# Reading a nanobody interface with an IclR-ED domain protein

The target is an IclR-ED domain-containing protein from Pseudomonadota: MSVRQVENMLRFFEFFSAEQTPATLTQLSSALSLPMSSTSNLVSTLREHGYLYEIRRRGGFYPTRRMFDVSQRIMDGDPVLNMVRDHMADLRSETGETVLLARRDGNEVIYLDTQVSTKGVRYSAQAGERRPVYAISSGKAILSALSDNDLKAELEAMDYSKAASNSITDPDELFRTITESRRRGWFLNATEFTPEVSGVGMLLEVAGQKIGLSVAGPNYRMEGRHEEIAAALGRTIDAIRAQVDERGGSR

The starting binder is a nanobody (VHH): QVQLVESGGGLVQPGGSLRLSCAASGRTFSEYNINWVRQPPGKGLEWVSGISRDGLLEGYADSVEGRFTIIRDNDKKMVYLQMTSLKTEDTAVYYCAKDKEELHLGRYPFDSEGQGTQVTVSS

Predicted complex (target, then binder):
Amino acid sequence: MSVRQVENMLRFFEFFSAEQTPATLTQLSSALSLPMSSTSNLVSTLREHGYLYEIRRRGGFYPTRRMFDVSQRIMDGDPVLNMVRDHMADLRSETGETVLLARRDGNEVIYLDTQVSTKGVRYSAQAGERRPVYAISSGKAILSALSDNDLKAELEAMDYSKAASNSITDPDELFRTITESRRRGWFLNATEFTPEVSGVGMLLEVAGQKIGLSVAGPNYRMEGRHEEIAAALGRTIDAIRAQVDERGGSR
Amino acid sequence: QVQLVESGGGLVQPGGSLRLSCAASGRTFSEYNINWVRQPPGKGLEWVSGISRDGLLEGYADSVEGRFTIIRDNDKKMVYLQMTSLKTEDTAVYYCAKDKEELHLGRYPFDSEGQGTQVTVSS
């Protein structure tokens, strides 16, 4: 059973995330399919707590920076993510390339954290960015955790409209590629999404989550290093698992 | 063919900011990597920054790292160079240049194609 007012608040912020423009009470009432009285109460409460501001002369409402600041502090304190982040920084130093942590969200992955290469030429990605799950190494790694039946069904039903020209979009070919890569234990994106970029990814199962850890960079540096990078990824994942087990055992 | 037009230059004090724009025409803009190059007074062209066709691979010359940011919007057929903490040595004519093979990254000589946009950093 969900709490309706909490649901409405979540939808409220999702609306602003999508629209990225101020909205009046009437516009919010219509967009959220809420009565004007409920909309007014929601807005008043969020304003009172500093989460909204009103643009002068009935220009509508917009979220303040407070939601961003609160969310940032919550993420800064997550002990599992902080531990993973430390290992990602070490992996970036070892490989010289950008390291990315991704979770699945439907047909996409979303980056939870990135450790961008310090080299002058680098793959640039920020937390919150999205990529098609079938087109990058971390997404393939996450998909590999599905049973063969579920994987086949999902690949056949998937929306490939955001594919790049080099992306593999044939469901049967994707299935074969992912299941073959599962056997060797690491996943390759050889210029399939960005023509000049390659990535190597592995599945990281930690704290009940299935997430992708990957290393990406310009193909001219990545070419010939895939197995080296996969080995570094494997060691990093082993270290993360051992440290999480140690924390869980000590509690 | 893609035609590129630079704009956004001007006179600014040291420590100031400017944003340069590279506007493209033509249907194949998304097939090209875009580079910013500059020509300081009395000197040759030097590479400043580059960005891949989908905006995901970027590079910067050591002299501008941490101060300049390259941004690409394929829907608007635009590439921007956001410049901050400008120094007098940043004074130059700035050009954008296309490359189809791989991101140039200063690895070979450039040919400028447009008229460029003048940036002058002076107190």

The site centres on the target's V121–Y123 strand, its flanking residues G120 and S124, and the F193–E196 loop. Binder residues L56, E58 and Y60 run alongside the strand, hydrogen-bonding backbone to backbone with S124, R122 and G120. The binder's R53 and E65 form salt bridges with target E196 and R122, respectively.

Residues are numbered sequentially along each chain, not by an antibody scheme. All structures and changes in binding here are computed predictions, with no measurement to confirm them. Each mutant is built on and compared with the baseline, the best design so far.

## G59V

Does the G59V mutant gain or lose affinity for the target? It is predicted to lose a great deal. Binder G59 only grazes target G120 and V121, and with valine there, no reliable bound arrangement emerges. Position 59 lies between residues that pair with the target's backbone, so a branched side chain may hold the chains apart.

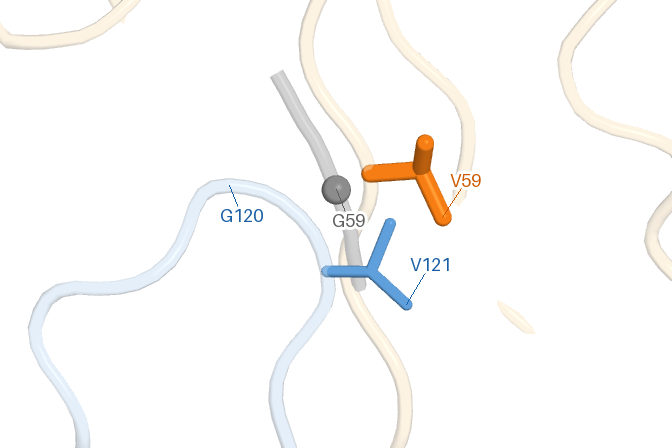
G59V beside target G120 and V121, with the old side chain in gray, the new one in orange and target residues in blue. Dashes in these pictures mark polar contacts in a single prediction; a bond that most other predictions lack is treated as absent in the text.

## G59R + L105I

Does G59R + L105I raise binding? It doesn't; predicted binding falls sharply. In the baseline, binder G59 and L105 both lie by target V121, but the mutant cannot be placed with confidence. Arginine adds bulk and charge, making it a likelier cause than the conservative isoleucine, though this pair cannot separate them.

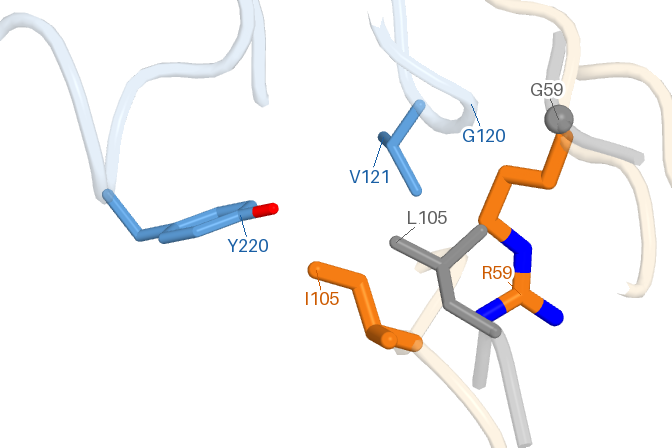
G59R + L105I with target G120, V121 and Y220.

## T28G + E58V

Should T28G + E58V be considered a gain-of-binding mutant? Yes, it gains binding in the prediction. Binder position 28 makes no lasting target contact as either residue. At 58, valine gives up glutamate's hydrogen bond to target S124, yet still rests against that serine and keeps the backbone bond to R122.

Valine favors an extended backbone and may steady the strand pairing, but neither swap is tested alone. Both enter the baseline.

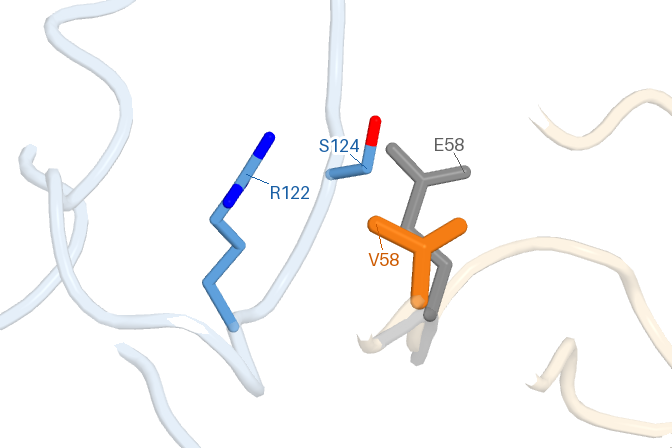
E58V with target R122 and S124.

## L57S

Does affinity rise or fall with L57S? Modelled affinity falls steeply. Binder L57 nestles against target V121, R122, V197 and P218, a largely nonpolar patch, whereas the serine mutant finds no convincing fit. A small, polar side chain probably cannot cover the surface that leucine buries.

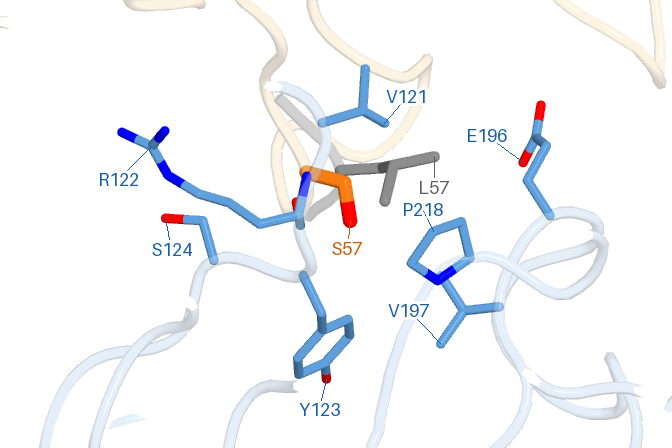
L57S laid onto the baseline's pose, near target V121, R122, Y123, V197 and P218.

## D54S + G59R

Does D54S + G59R strengthen binding? It doesn't; it is predicted to weaken it. Binder S54 still touches target T194, but its hydrogen bond goes to E196 instead. R59, like the glycine it replaces, only brushes target G120 and V121.

Nearby, binder S52 replaces N33 as a partner of E196, L56 shifts from target R131 to V197, and L57 shifts from R122 to Y123. This reshuffling does not show which swap is costly, and the baseline stays unchanged.

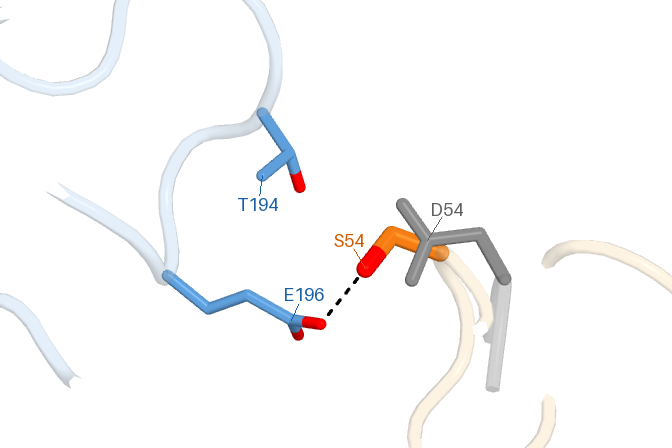
The D54S swap of this pair, with target T194 and E196.

## D54S

Is D54S alone a gain-of-binding mutant? Yes, computed binding improves. Serine trades aspartate's hydrogen bond to target T194 for side-chain and backbone bonds with E196. Binder S52 also bonds to and presses against E196, while N33 loses its hydrogen bond and R53 its salt bridge there. Binder L56 moves from target R131 to T194.

Replacing a negative charge near a glutamate with a hydroxyl plausibly relieves repulsion. D54S joins the baseline, and the comparison points to G59R as the liability in the previous mutant.

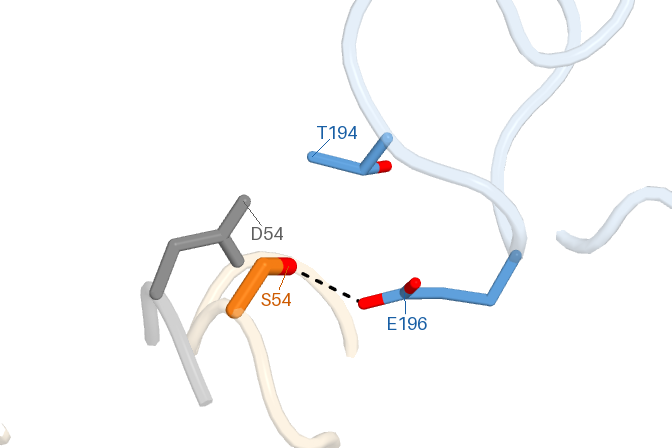
D54S with target T194 and E196.

## L105Y

Does the L105Y mutant gain or lose affinity? It is predicted to gain. Leucine at binder position 105 touches target G120 and V121, while tyrosine lies against G120 only. A flat ring may suit the exposed backbone of a glycine, but the contacts alone do not explain the gain. The baseline now carries T28G + D54S + E58V + L105Y.

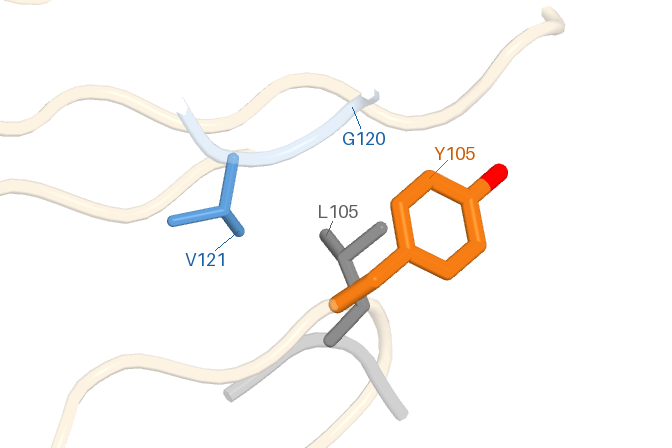
L105Y with target G120 and V121.

## G59V on the updated baseline

Does G59V raise binding in this setting? It doesn't; it lowers predicted binding greatly. Valine presses on target G120 and V121, which glycine only skims, and binder R53 gains a backbone hydrogen bond to E196. However, binder Y60 loses its backbone bond to G120, and S52 and L57 no longer lean on E196.

The added side chain seems to wedge open the end of the paired strands, so closer contact at one position can come at a neighbour's expense.

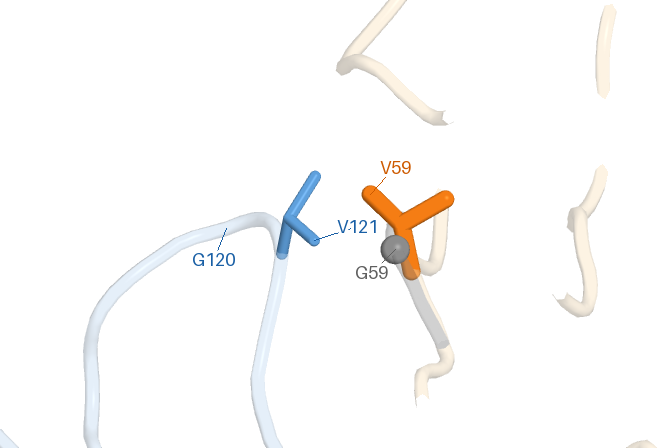
G59V on the updated baseline, with target G120 and V121.

## L57D + G59K

Should L57D + G59K count as a gain-of-binding mutant? No, a large loss is predicted. Baseline L57 sits among target Y123, E196, V197 and P218, with G59 just reaching G120 and V121, but the mutant yields no trustworthy complex. Aspartate would put a negative charge on a mostly nonpolar patch beside E196, and lysine would crowd the strand pairing. Either could be enough.

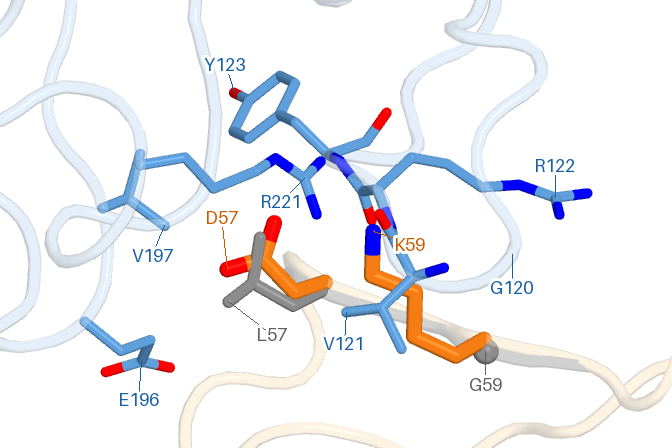
L57D + G59K laid onto the baseline's pose, near target G120, V121, Y123, E196 and V197.

## L56Y + V58L

Is affinity gained or lost with L56Y + V58L? It is lost, according to the prediction. Binder Y56 keeps leucine's contacts with target Y123, F193 and T194 and also reaches R131. Binder L58 adds packing against R122 to that against S124, and both positions keep their backbone bonds. These contacts leave the loss unexplained, although larger side chains could bring strain.

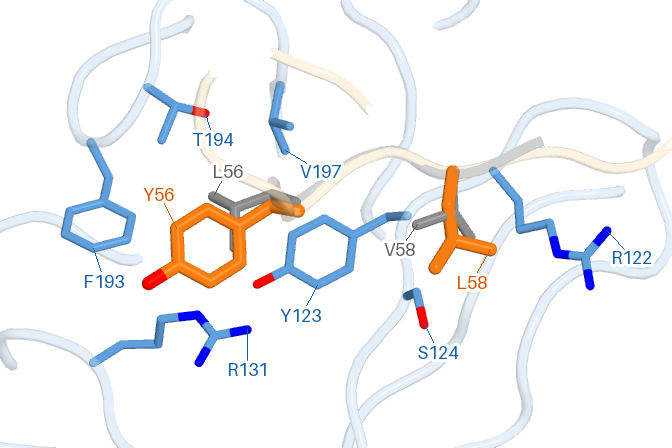
L56Y + V58L with target R122, Y123, S124, R131, F193 and T194.

## L56G + Y105A

Does L56G + Y105A improve binding? It doesn't; modelled binding drops. Binder G56 holds the backbone bond to target S124 but has no side chain to lay against Y123, F193 and T194. Binder S54 also slips off T194, while A105 still touches G120. Uncovering the target's aromatic rings is a plausible cost, though removing the ring at 105 may contribute.

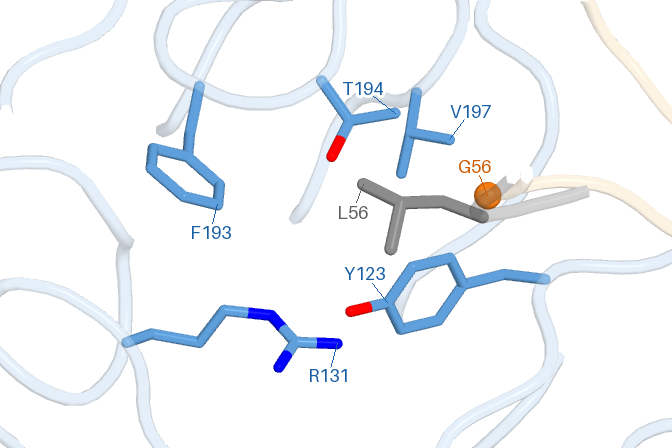
L56G with target Y123, R131, F193, T194 and V197.

## L103D + Y105W

Is L103D + Y105W a gain-of-binding mutant? No, predicted binding is about the same. Binder L103 touches target V121 and makes a backbone hydrogen bond to Y220, in a helix. D103 instead rests against Y220, and binder H104 loses its contact there. Meanwhile, the ring at 105 moves from target G120 to V121.

Tryptophan may make up for the cover that leucine gave V121. Neither swap is carried forward.

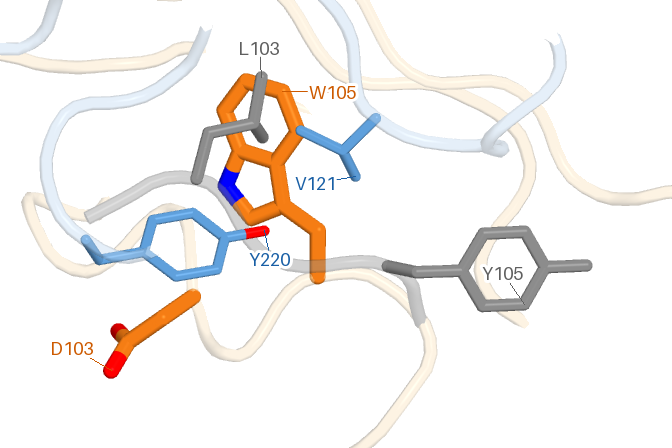
L103D + Y105W with target V121 and Y220, the baseline binder laid onto the mutant's pose.

## V58T + G59M

Does the V58T + G59M mutant gain or lose affinity? It is expected to lose heavily. Baseline V58 pairs with target R122 and touches S124, and G59 sits lightly by G120 and V121. The mutant has no dependable bound structure to compare. Threonine resembles valine in shape, so suspicion falls on methionine, in keeping with the other swaps at 59, though it is not isolated here.

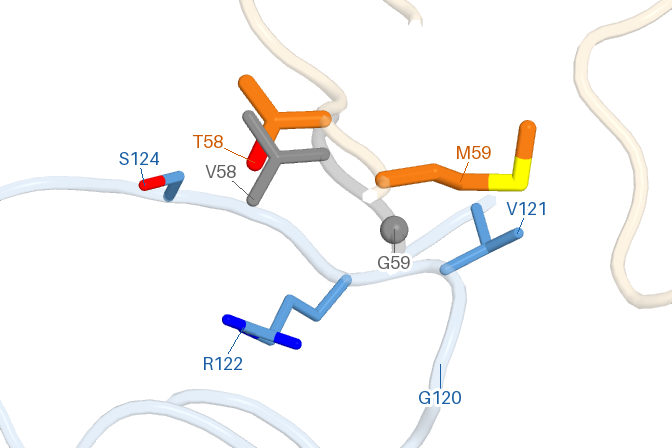
V58T + G59M with target G120, V121, R122 and S124.

## L56M + L103V

Does L56M + L103V raise binding? It doesn't; computed binding is far lower. Binder M56 keeps target Y123, F193 and the backbone bond to S124, but exchanges T194 for R131. Binder V103 still touches V121 but lacks the backbone bond to Y220. That missing bond and methionine's flexibility may both matter, yet such modest changes hardly explain so large a loss.

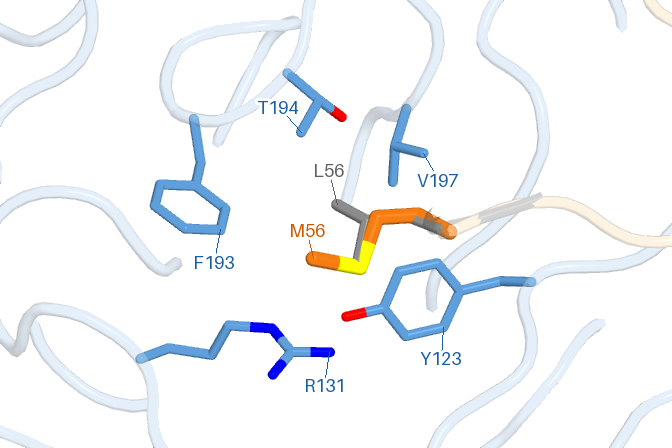
L56M with target Y123, R131, F193, T194 and V197.

## L56K + Y105F

Should L56K + Y105F be considered a gain-of-binding mutant? No, it is predicted to bind far more weakly. Binder K56 retains target Y123, T194 and the backbone bond to S124, but leaves F193 and brings its positive charge close to R131. Binder F105 sits on V121 instead of G120, and L103 loses its hold on V121. Charge repulsion is a reasonable suspect, although the rearrangement around 105 may share the blame.

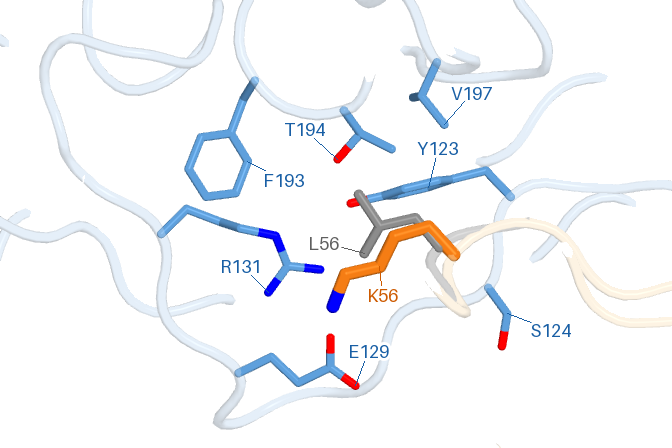
L56K with target Y123, S124, R131, F193 and T194.

## T28G + D54S + E58V + L105Y

The best design overall carries these four swaps. It is predicted to bind far better than the start, and its interface is modelled with confidence.

Its sequence is: QVQLVESGGGLVQPGGSLRLSCAASGRGFSEYNINWVRQPPGKGLEWVSGISRSGLLVGYADSVEGRFTIIRDNDKKMVYLQMTSLKTEDTAVYYCAKDKEELHYGRYPFDSEGQGTQVTVSS

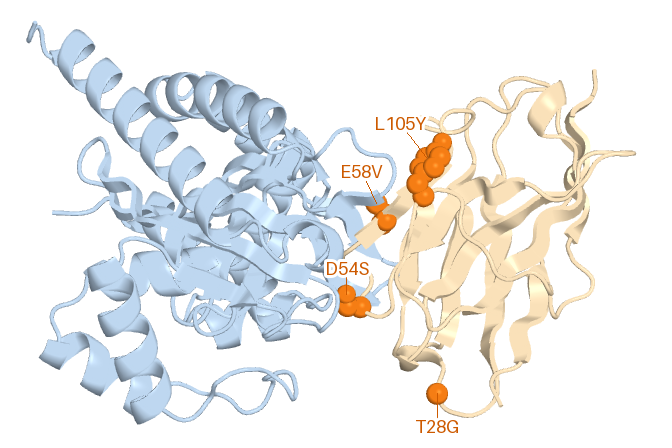
The whole final complex, with the target in pale blue, the binder in pale orange and the side chains that differ from the start as orange spheres.

## What this target wants from a binder

The predictions favor a binder that pairs backbone to backbone with target G120–S124 through positions 56, 58 and 60, with binder Y60 and E65 also engaging the target's R122. They favor glycine at 59, probably because it lets the chains lie close. Valine suits 58, although its predicted benefit is seen only together with T28G.

On this framework, the preferred side chains are leucine at binder 57, against target Y123, V197 and P218, and leucine at 56, against Y123 and F193. The case for 56 is less direct, since every replacement comes with a second swap. Target E196 is well served by the small hydrogen-bond donors S52 and S54. Binder residues 102–105 cover target Y220, V121 and G120, with tyrosine preferred over leucine at 105 and L103D + Y105W tolerated as a pair.

The predictions argue most strongly against adding a side chain at binder 59 or putting a small polar one at 57. They also disfavor aspartate at 54, beside target E196, and suggest caution with a positive charge at 56, beside target R131.